# Mutations in a minibinder against a MerR family regulator

The target is a MerR family DNA-binding transcriptional regulator from Natronospirillum.

Target sequence: MPDTKQQTWTINELSREFDITPRSIRFYESEGLLAPAREGQKRIYARKDRVRLKLILRGKRLGFSLAETRELFELYDESNGNNDRQLSVMIRKVRERQAALQQQLVDLRIVQEELRNAEARCWNSMSADGQTRLRDELDNQGGPQ

Starting binder sequence: NKLTKKERKKEAKKLKKEYKKAIKEAKKKGKSKETIELLKSVALFILLFMFGKGGEDDAIVDIAEDVVDDVE

The predicted pose of the binder on its target:
């Protein structure tokens, strides 16, 4: 019988899928980020819980703290169709990441210039014979690769 | 005037195509796995928080998961 879509998950299934510990999943619940149902003592995670776990983990890649992620979830849970506050949080985070990336580009340009200068100093300190040999070696490396 | 839910789904599908194209291009250019996963993270957040009520809209969740799960 083909299964096209799973609807509920255990903590161990989520732990395996996302390669995180059950302790981490329970921590997110204690922080108010997940709210699984209970069948006795067993936690049952619905599709919404799995999506929120995805958002938590991928939010870390985007630079969201858990507190910022909770803020987004809370703002959405409170919303009745007006997304301005959620969108404002997203705009601020995007701008923050763009500024950080721009600073990294500036820093990389500085490092590239220092490396060019270092290379030039090495070439200028090398004997003429050494320079000829190395230029020939580098030209051959550039060919087949 | 069209239904808001219907308009959200239409815009989400359009944006899904843009993200899938960007991810495919990044893979074709040999970009790192970290770059690919970052693009997927952006796609998931934007689709779910702009269109999917943070994961409450199953149709939008389906659209977003199509982008991030590497299934065509």
């Amino acid at each position: 019988m083909p299964d096209t879509k799973q609807q509920t998950w255990t903590i161990n299934e989520l732990s395996r899928e996302f390669d995180i510990t059950p302790r981490s999943i329970r921590f997110y619940e204690s922080e108010g980020l997940l709210a699984p149902a209970r069948e006795g003592q067993k936690r049952i995670y619905a599709r919404k819980d799995r999506v929120r776990l995805k958002l938590i983990l991928r939010g870390k890649r985007l630079g969201f703290s858990l507190a910022e992620t909770r803020e987004l979830f809370e703002l959405y849970d409170e919303s009745n169709g007006n997304n301005d506050r959620q969108l404002s949080v997203m705009i601020r985070k995007v701008r923050e990441r763009q500024a950080a990336l721009q600073q990294q580009l500036v820093d990389l340009r500085i490092v590239q210039e220092e490396l060019r200068n270092a290379e030039a100093r090495c070439w200028n300190s090398m004997s003429a014979d050494g320079q000829t040999r190395l230029r020939d070696e580098l030209d051959n490396q550039g060919g087949p690769q | 005037n069209k239904l808001t839910k219907k308009e959200r789904k239409k815009e989400a599908k359009k944006l899904k195509k843009e993200y899938k194209k960007a991810i495919k291009e990044a893979k074709k250019k040999g970009k790192s796995k970290e770059t690919i996963e970052l693009l997927k993270s952006v796609a998931l957040f934007i689709l779910l928080f702009m269109f999917g009520k943070g994961g409450e809209d199953d149709a939008i969740v389906d659209i977003a998961e199509d982008v991030v799960d590497d299934v065509e």

All structures and outcomes here are computed predictions, and none comes from an experiment.

1. What does p.Glu37Thr do in the binder's second helix? The variant scores below the parent, meaning the best design so far, which here is the starting sequence. Glu37 forms a salt bridge and a backbone hydrogen bond with target Arg58 and lies against target Arg61. Threonine is shorter and uncharged, so it probably cannot hold this basic patch, though the variant has no reliable pose to confirm that. The parent stays.

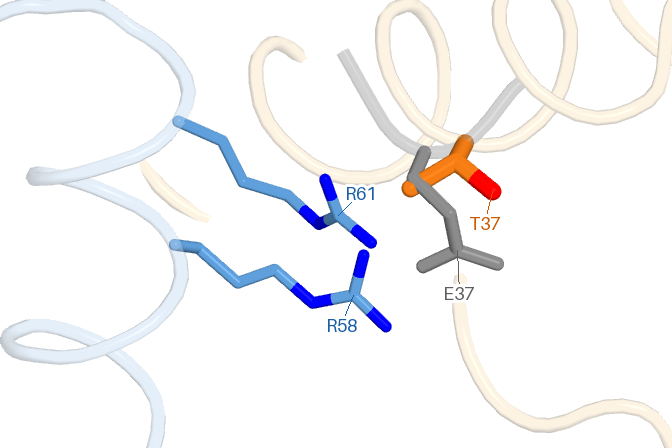
The site of p.Glu37Thr with target Arg58 and Arg61, showing the old side chain in gray, the new one in orange and target residues in blue. Dashes in these pictures mark polar contacts in a single prediction; the discussion ignores those that don't recur across predictions.

2. How does p.Ser41Glu + p.Phe49Tyr + p.Gly55Phe fare? It is far inferior by the score and is dropped. In the parent, Ser41 hydrogen-bonds to target Arg58, Phe49 rests on target Leu55, Leu72 and Phe73, and loop residue Gly55 only grazes target Val51. Every replacement adds bulk, so crowding is plausible, but the variant's placement is too uncertain to single out a cause.

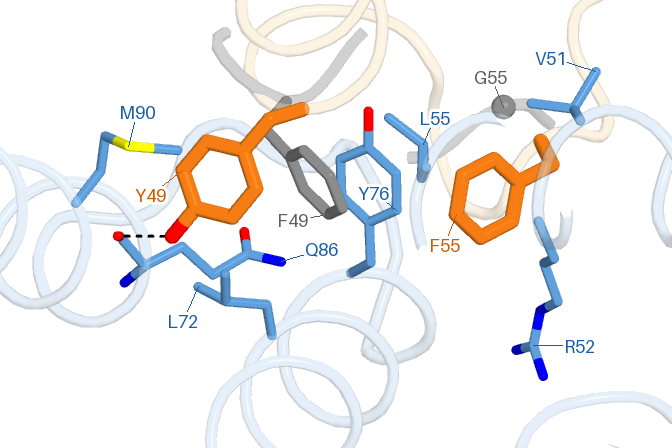
p.Phe49Tyr and p.Gly55Phe near target Val51, Leu55, Leu72 and Tyr76.

3. What follows from p.Ser41Val + p.Ile46Thr + p.Glu56Ala? A large predicted loss, so the parent is kept. Valine cannot make the hydrogen bond from Ser41 to target Arg58, threonine adds polarity where Ile46 brushes target Met90, and alanine removes the salt bridge from Glu56 to target Lys48. The variant cannot be placed with confidence, and the three effects cannot be separated.

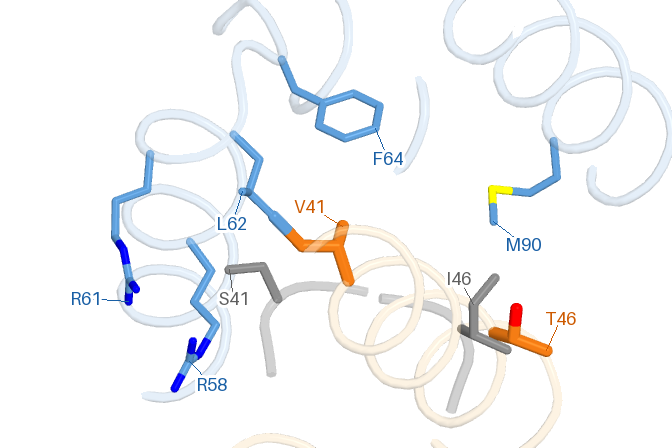
p.Ser41Val and p.Ile46Thr near target Arg58, Leu62 and Met90.

4. Where does p.Leu44Val + p.Glu56Asp + p.Asp62Lys rank? Below the parent, which stays. Leu44 touches target Lys54, Leu55 and Arg58, whereas valine reaches only Arg58. Asp56 hardly meets target Lys48, the former partner of Glu56. In the third helix, Lys62 gives up the salt bridges of Asp62 to target Lys5 and Arg47. Shorter reach and reversed charge are both plausible costs.

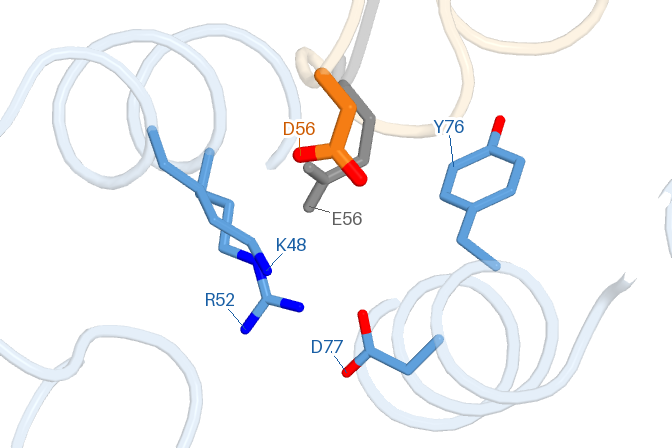
p.Glu56Asp near target Lys48, Arg52, Tyr76 and Asp77.

5. What is the effect of p.Lys40Phe + p.Asp69Ala? The pair is predicted to be severely damaging and is discarded. Lys40 scarcely touches target Arg58, while Asp69, near the binder's end, pairs with target Lys54. Alanine cannot keep that salt bridge, and phenylalanine puts a greasy ring at the edge of the interface. With no dependable pose, either remains a suspect.

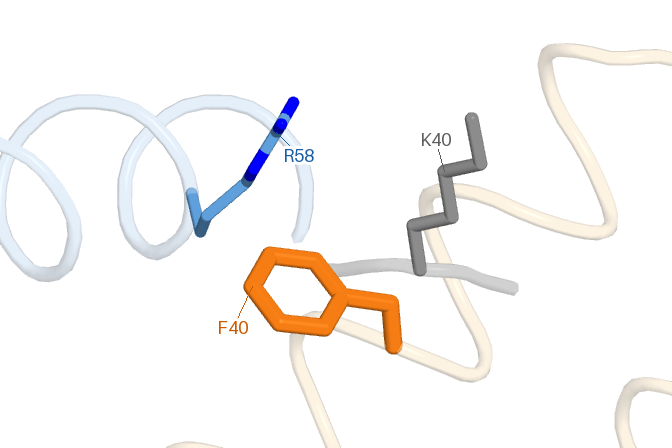
p.Lys40Phe beside target Arg58.

6. How does p.Ser41Ala + p.Phe49Met compare with the parent? It is inferior by the score and is not kept. Ala41 still touches target Arg58 but lacks serine's hydrogen bond, and the backbone hydrogen bond between binder Glu37 and that arginine also disappears. Met49 keeps target Leu55 and Leu72 while trading Phe73 for Tyr76. A looser hold on Arg58 may matter, as may the missing ring.

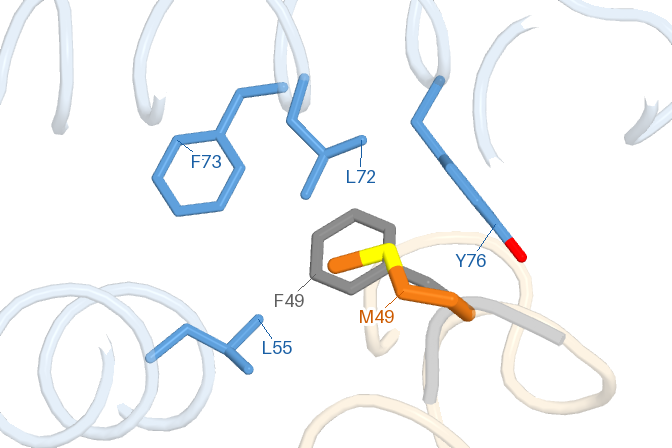
p.Phe49Met among target Leu55, Leu72, Phe73 and Tyr76.

7. What happens with p.Phe45Tyr? It is predicted to be tolerated, scoring about level with the parent, which is retained. Phe45 sits in a largely hydrophobic pocket formed by target Leu55, Arg58, Gly59, Leu62, Phe64, Leu72 and Met90. Tyrosine keeps those contacts and adds a hydrogen bond to the backbone of Leu55. That bond may only repay the cost of taking a hydroxyl out of water.

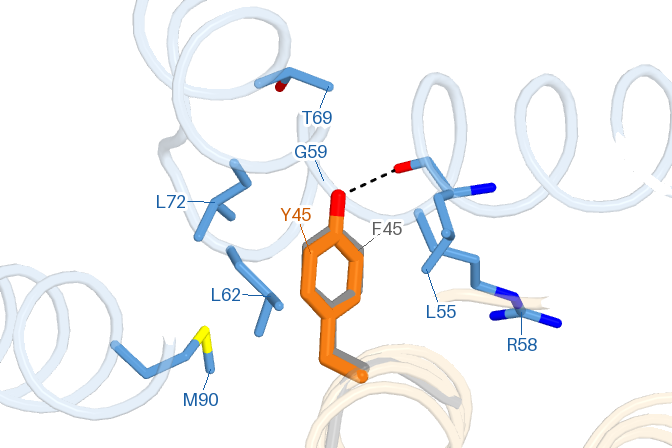
p.Phe45Tyr among target Leu55, Gly59, Leu62, Leu72 and Met90.

8. What does p.Gly52Lys do in the loop after the binder's second helix? The score is essentially unchanged, and so the parent stays. Glycine only skims target Tyr76, whereas lysine lies against it and makes a backbone hydrogen bond with target Asn83. Meanwhile binder Lys53 loses its hold on Tyr76, and binder Phe49 leaves target Phe73. The loop appears to exchange one set of contacts for another of similar worth.

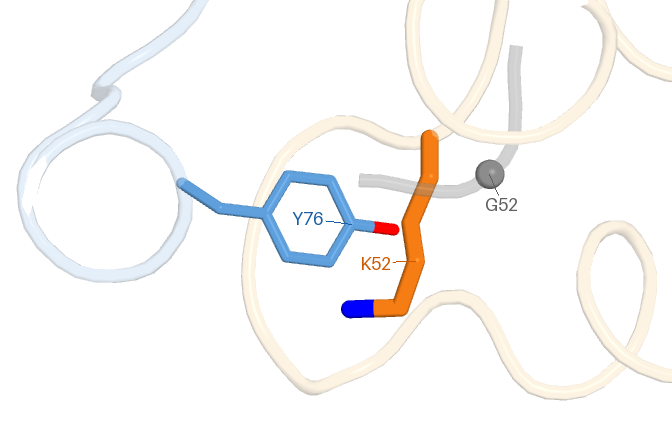
p.Gly52Lys beside target Tyr76.

9. How does p.Glu56Arg fare in the same loop? It scores above the parent and takes its place. Glu56 pairs with target Lys48 but also sits close to the like charge of target Asp77. Arginine gives up the salt bridge and touches Tyr76 and Asp77 only lightly. Elsewhere, binder Leu38 gains contact with target Arg61, and binder Lys53 leaves Tyr76. Relief of charge repulsion is a reasonable inference, since arginine makes no firm contact that would explain the gain.

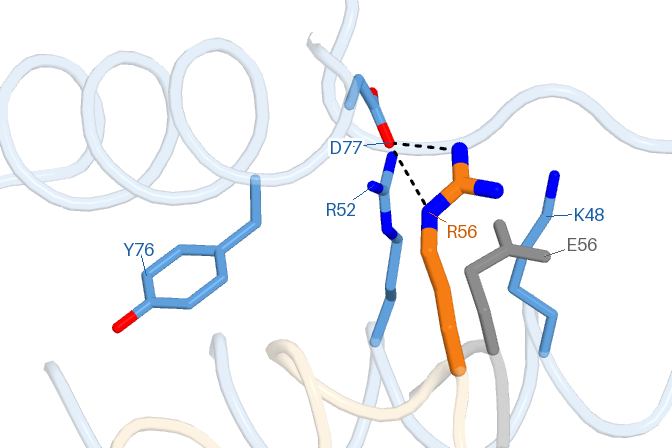
p.Glu56Arg near target Lys48, Tyr76 and Asp77.

10. What comes of p.Leu38Ile + p.Arg56Tyr + p.Val61Ile? A predicted gain, and all three mutations pass into the new parent. Where arginine makes only glancing contact, Tyr56 nestles among target Lys48, Val51, Arg52 and Tyr76 and hydrogen-bonds to Arg52. Ile61 keeps valine's contacts with target Arg47 and Val51, while Ile38 leaves target Arg61 and just brushes Leu62. The tyrosine changes the interface most visibly, but this trial cannot assign it the credit.

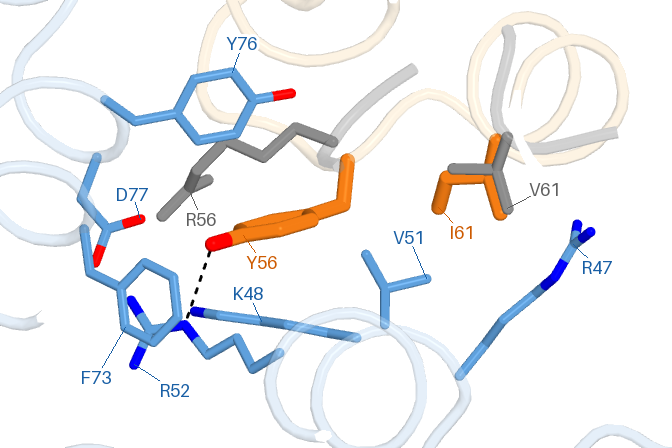
p.Arg56Tyr and p.Val61Ile near target Arg47, Lys48, Val51, Arg52 and Tyr76.

11. What is the result of p.Gly52Glu + p.Gly54Arg? The variant scores far below the parent and is set aside, with no trustworthy pose. Both glycines lie lightly against target Tyr76, and Gly54 also skims Asp77. Glycine allows backbone turns that other residues resist, so the loop may be distorted. Since position 52 accepts lysine in trial 8, the trouble more likely lies with the acidic charge, the loss of Gly54 or the combination.

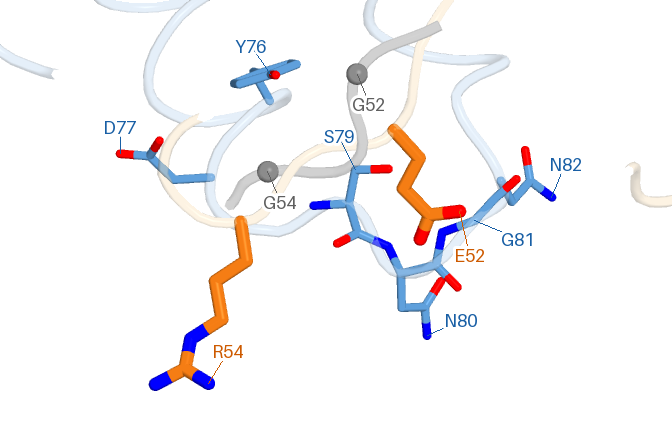
p.Gly52Glu and p.Gly54Arg overlaid on the parent's pose, near target Tyr76, Asp77, Asn80 and Gly81.

12. How does p.Ile38Asn + p.Ser41Asp + p.Leu44Ala perform? It is predicted to be highly damaging, and the parent stands. Ile38 and Ser41 border target Leu62, Ser41 also bonds to Arg58, and Leu44 covers target Lys54 and Leu55. The mutations put polar groups beside one target leucine and strip cover from another. That could spoil the fit of the second helix, although the prediction settles on no clear arrangement.

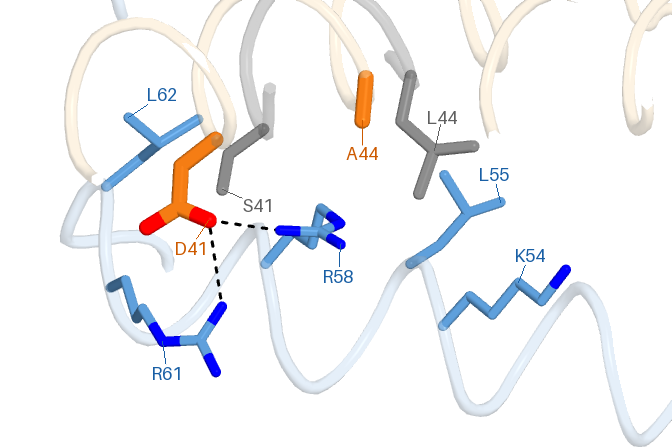
p.Ser41Asp and p.Leu44Ala near target Lys54, Leu55, Arg58 and Leu62.

13. What does p.Leu48Tyr change? Very little by the score, so leucine stays. Leu48 touches target Leu55, and the larger ring extends to Val51 and Tyr76 as well. However, binder Tyr56 loses its packing and hydrogen bond with target Arg52. The two tyrosines may compete for neighboring space, cancelling the value of the added surface.

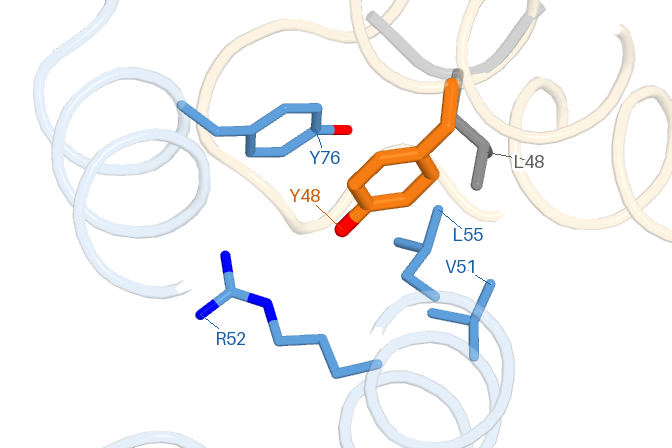
p.Leu48Tyr near target Val51, Arg52, Leu55 and Tyr76.

14. Where does p.Met50Val + p.Tyr56Glu stand? It is inferior to the parent by the score and is dropped. Val50 loses methionine's backbone hydrogen bond with target Asn83 and only grazes Leu87. Glu56 restores the salt bridge to target Lys48, but abandons Val51 and Arg52 and again approaches Asp77. This agrees with trial 9 in suggesting that an acid suits the site poorly, though valine may share the blame.

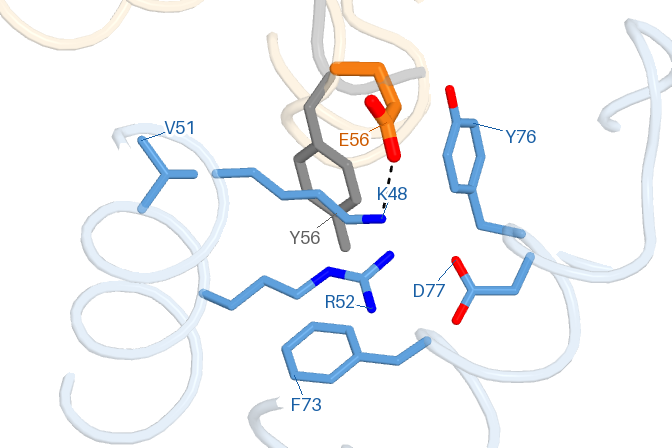
p.Tyr56Glu near target Lys48, Val51, Arg52, Tyr76 and Asp77.

15. What about p.Lys40Ile? It brings a predicted loss, and lysine is kept. Isoleucine rests against target Arg58, which lysine hardly reaches, so the contacts do not explain the result. The binder may simply prefer a charged, helix-friendly residue at this edge, an idea also consistent with the phenylalanine variant of trial 5.

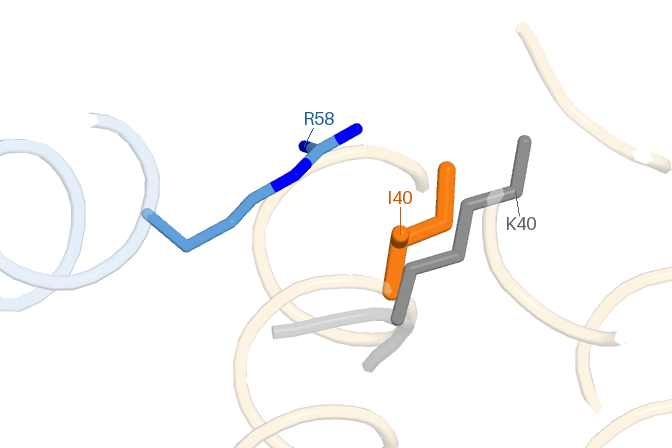
p.Lys40Ile beside target Arg58.

16. How does p.Glu37Asp + p.Ser41Ala + p.Tyr56Phe come out? It scores below the parent, which remains. The shorter Asp37 lets go of target Arg58 and pairs with Arg61, while binder Glu34 loses its own salt bridge to Arg61. Ala41 keeps its packing but cannot hydrogen-bond to Arg58. Phe56 touches target Val51, Leu55 and Tyr76 but no longer Lys48 or Arg52. Each mutation removes a polar link to a target arginine, and any could contribute.

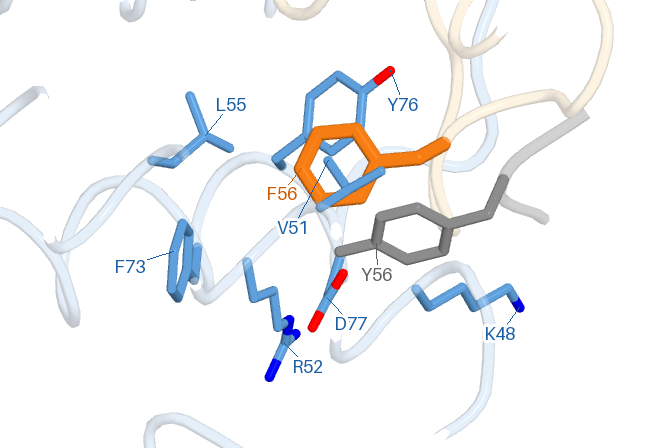
p.Tyr56Phe near target Val51, Arg52, Leu55 and Tyr76.

17. What does p.Ile38Trp + p.Lys53Glu yield? The pair is predicted to be tolerated, with no clear gain, and is not adopted. Trp38 lies on target Leu62 and Arg97, where isoleucine only brushes Leu62. Glu53 touches target Gly81 just as lysine does, while binder Phe49 slips off target Leu55. Both positions seem permissive, unless opposite effects are cancelling.

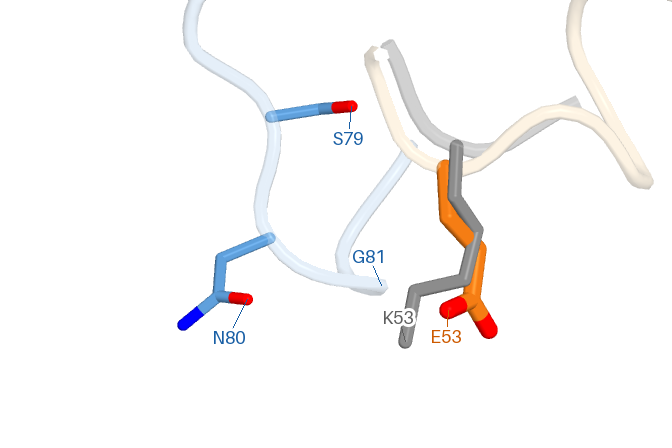
p.Lys53Glu near target Ser79, Asn80 and Gly81.

18. What is the outcome of p.Phe45Tyr + p.Lys53Gly? The variant is superior by the score and becomes the parent. Tyr45 again hydrogen-bonds to the backbone of target Leu55, and compared with phenylalanine it gains Phe64 and leaves Arg58. Gly53 only skims target Tyr76, Ser79 and Gly81, but binder Tyr56 gains a backbone hydrogen bond with Tyr76, perhaps because the loop bends more freely. Tyr45 alone is neutral on the earlier parent in trial 7, so the gain may come from glycine, the pairing or the changed background.

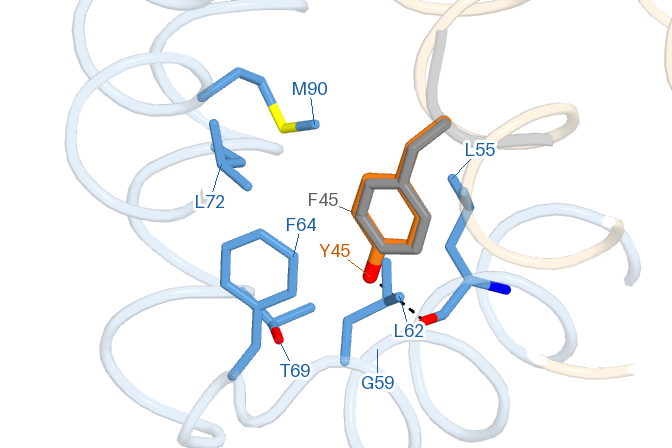
p.Phe45Tyr among target Leu55, Gly59, Leu62, Phe64, Leu72 and Met90.

19. How does p.Ala22Leu + p.Leu47Ile + p.Met50Leu fare? It is predicted to be damaging and is not kept. Positions 22, in the first helix, and 47, in the second, have no lasting target contact before or after, so any effect there probably acts through the binder's fold. Leu50 loses methionine's backbone hydrogen bond with target Asn83 and most of its contact with Leu87. As in trial 14, a branched side chain may serve less well than flexible methionine, though neither trial isolates it.

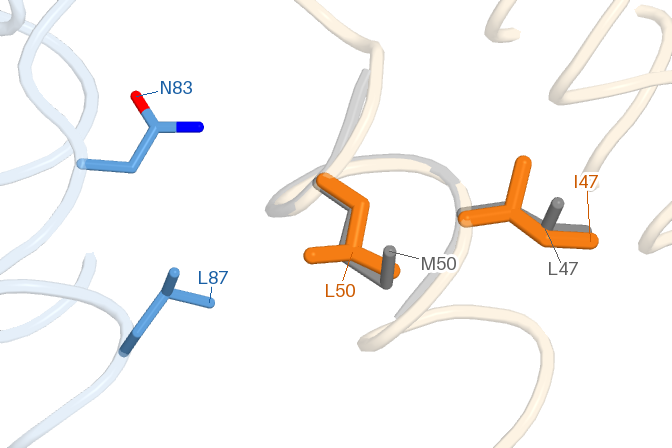
p.Met50Leu and p.Leu47Ile with target Asn83 and Leu87.

The best design overall comes from trial 18 and carries p.Leu38Ile + p.Phe45Tyr + p.Lys53Gly + p.Glu56Tyr + p.Val61Ile relative to the start. It scores far above the starting binder, and its interface is predicted with confidence.

Final binder sequence: NKLTKKERKKEAKKLKKEYKKAIKEAKKKGKSKETIEILKSVALYILLFMFGGGGYDDAIIDIAEDVVDDVE

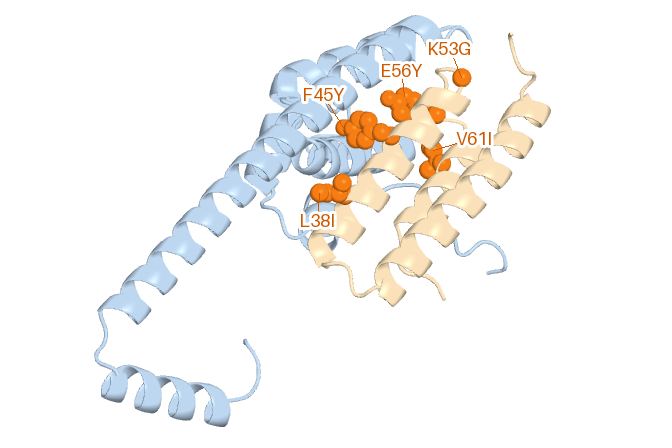
The whole final complex, with the target in pale blue, the binder in pale orange and the side chains that differ from the start as orange spheres.

For this target, the predictions favor a hydrophobic helix face bordered by acidic residues. At the center, binder position 45 takes an aromatic ring, tyrosine or phenylalanine, in the pocket lined by target Leu55, Leu62, Phe64, Leu72 and Met90. Binder Leu44, Leu48, Phe49 and Met50 extend that surface. At one border, binder Glu37 and the small, polar Ser41 hold target Arg58, and binder Glu34 pairs with target Arg61. At another, binder Asp58, Asp62, Glu65 and Asp69 meet target Lys5, Arg47, Arg50 and Lys54.

In the binder's loop, the predictions favor tyrosine at 56, where it can both lie against target Tyr76 and bond to Arg52, along with glycines at 52 to 55. They disfavor an acid at 56, close to target Asp77 as it is, and a hydrophobic residue at 40. Variants that shorten Glu37 or Leu44, replace Ser41 or Met50, or remove the acid at 62 or 69 all score lower, although most of that evidence comes from combined mutations. Extra contact alone, as with tyrosine at 48 or isoleucine at 40, brings no predicted gain.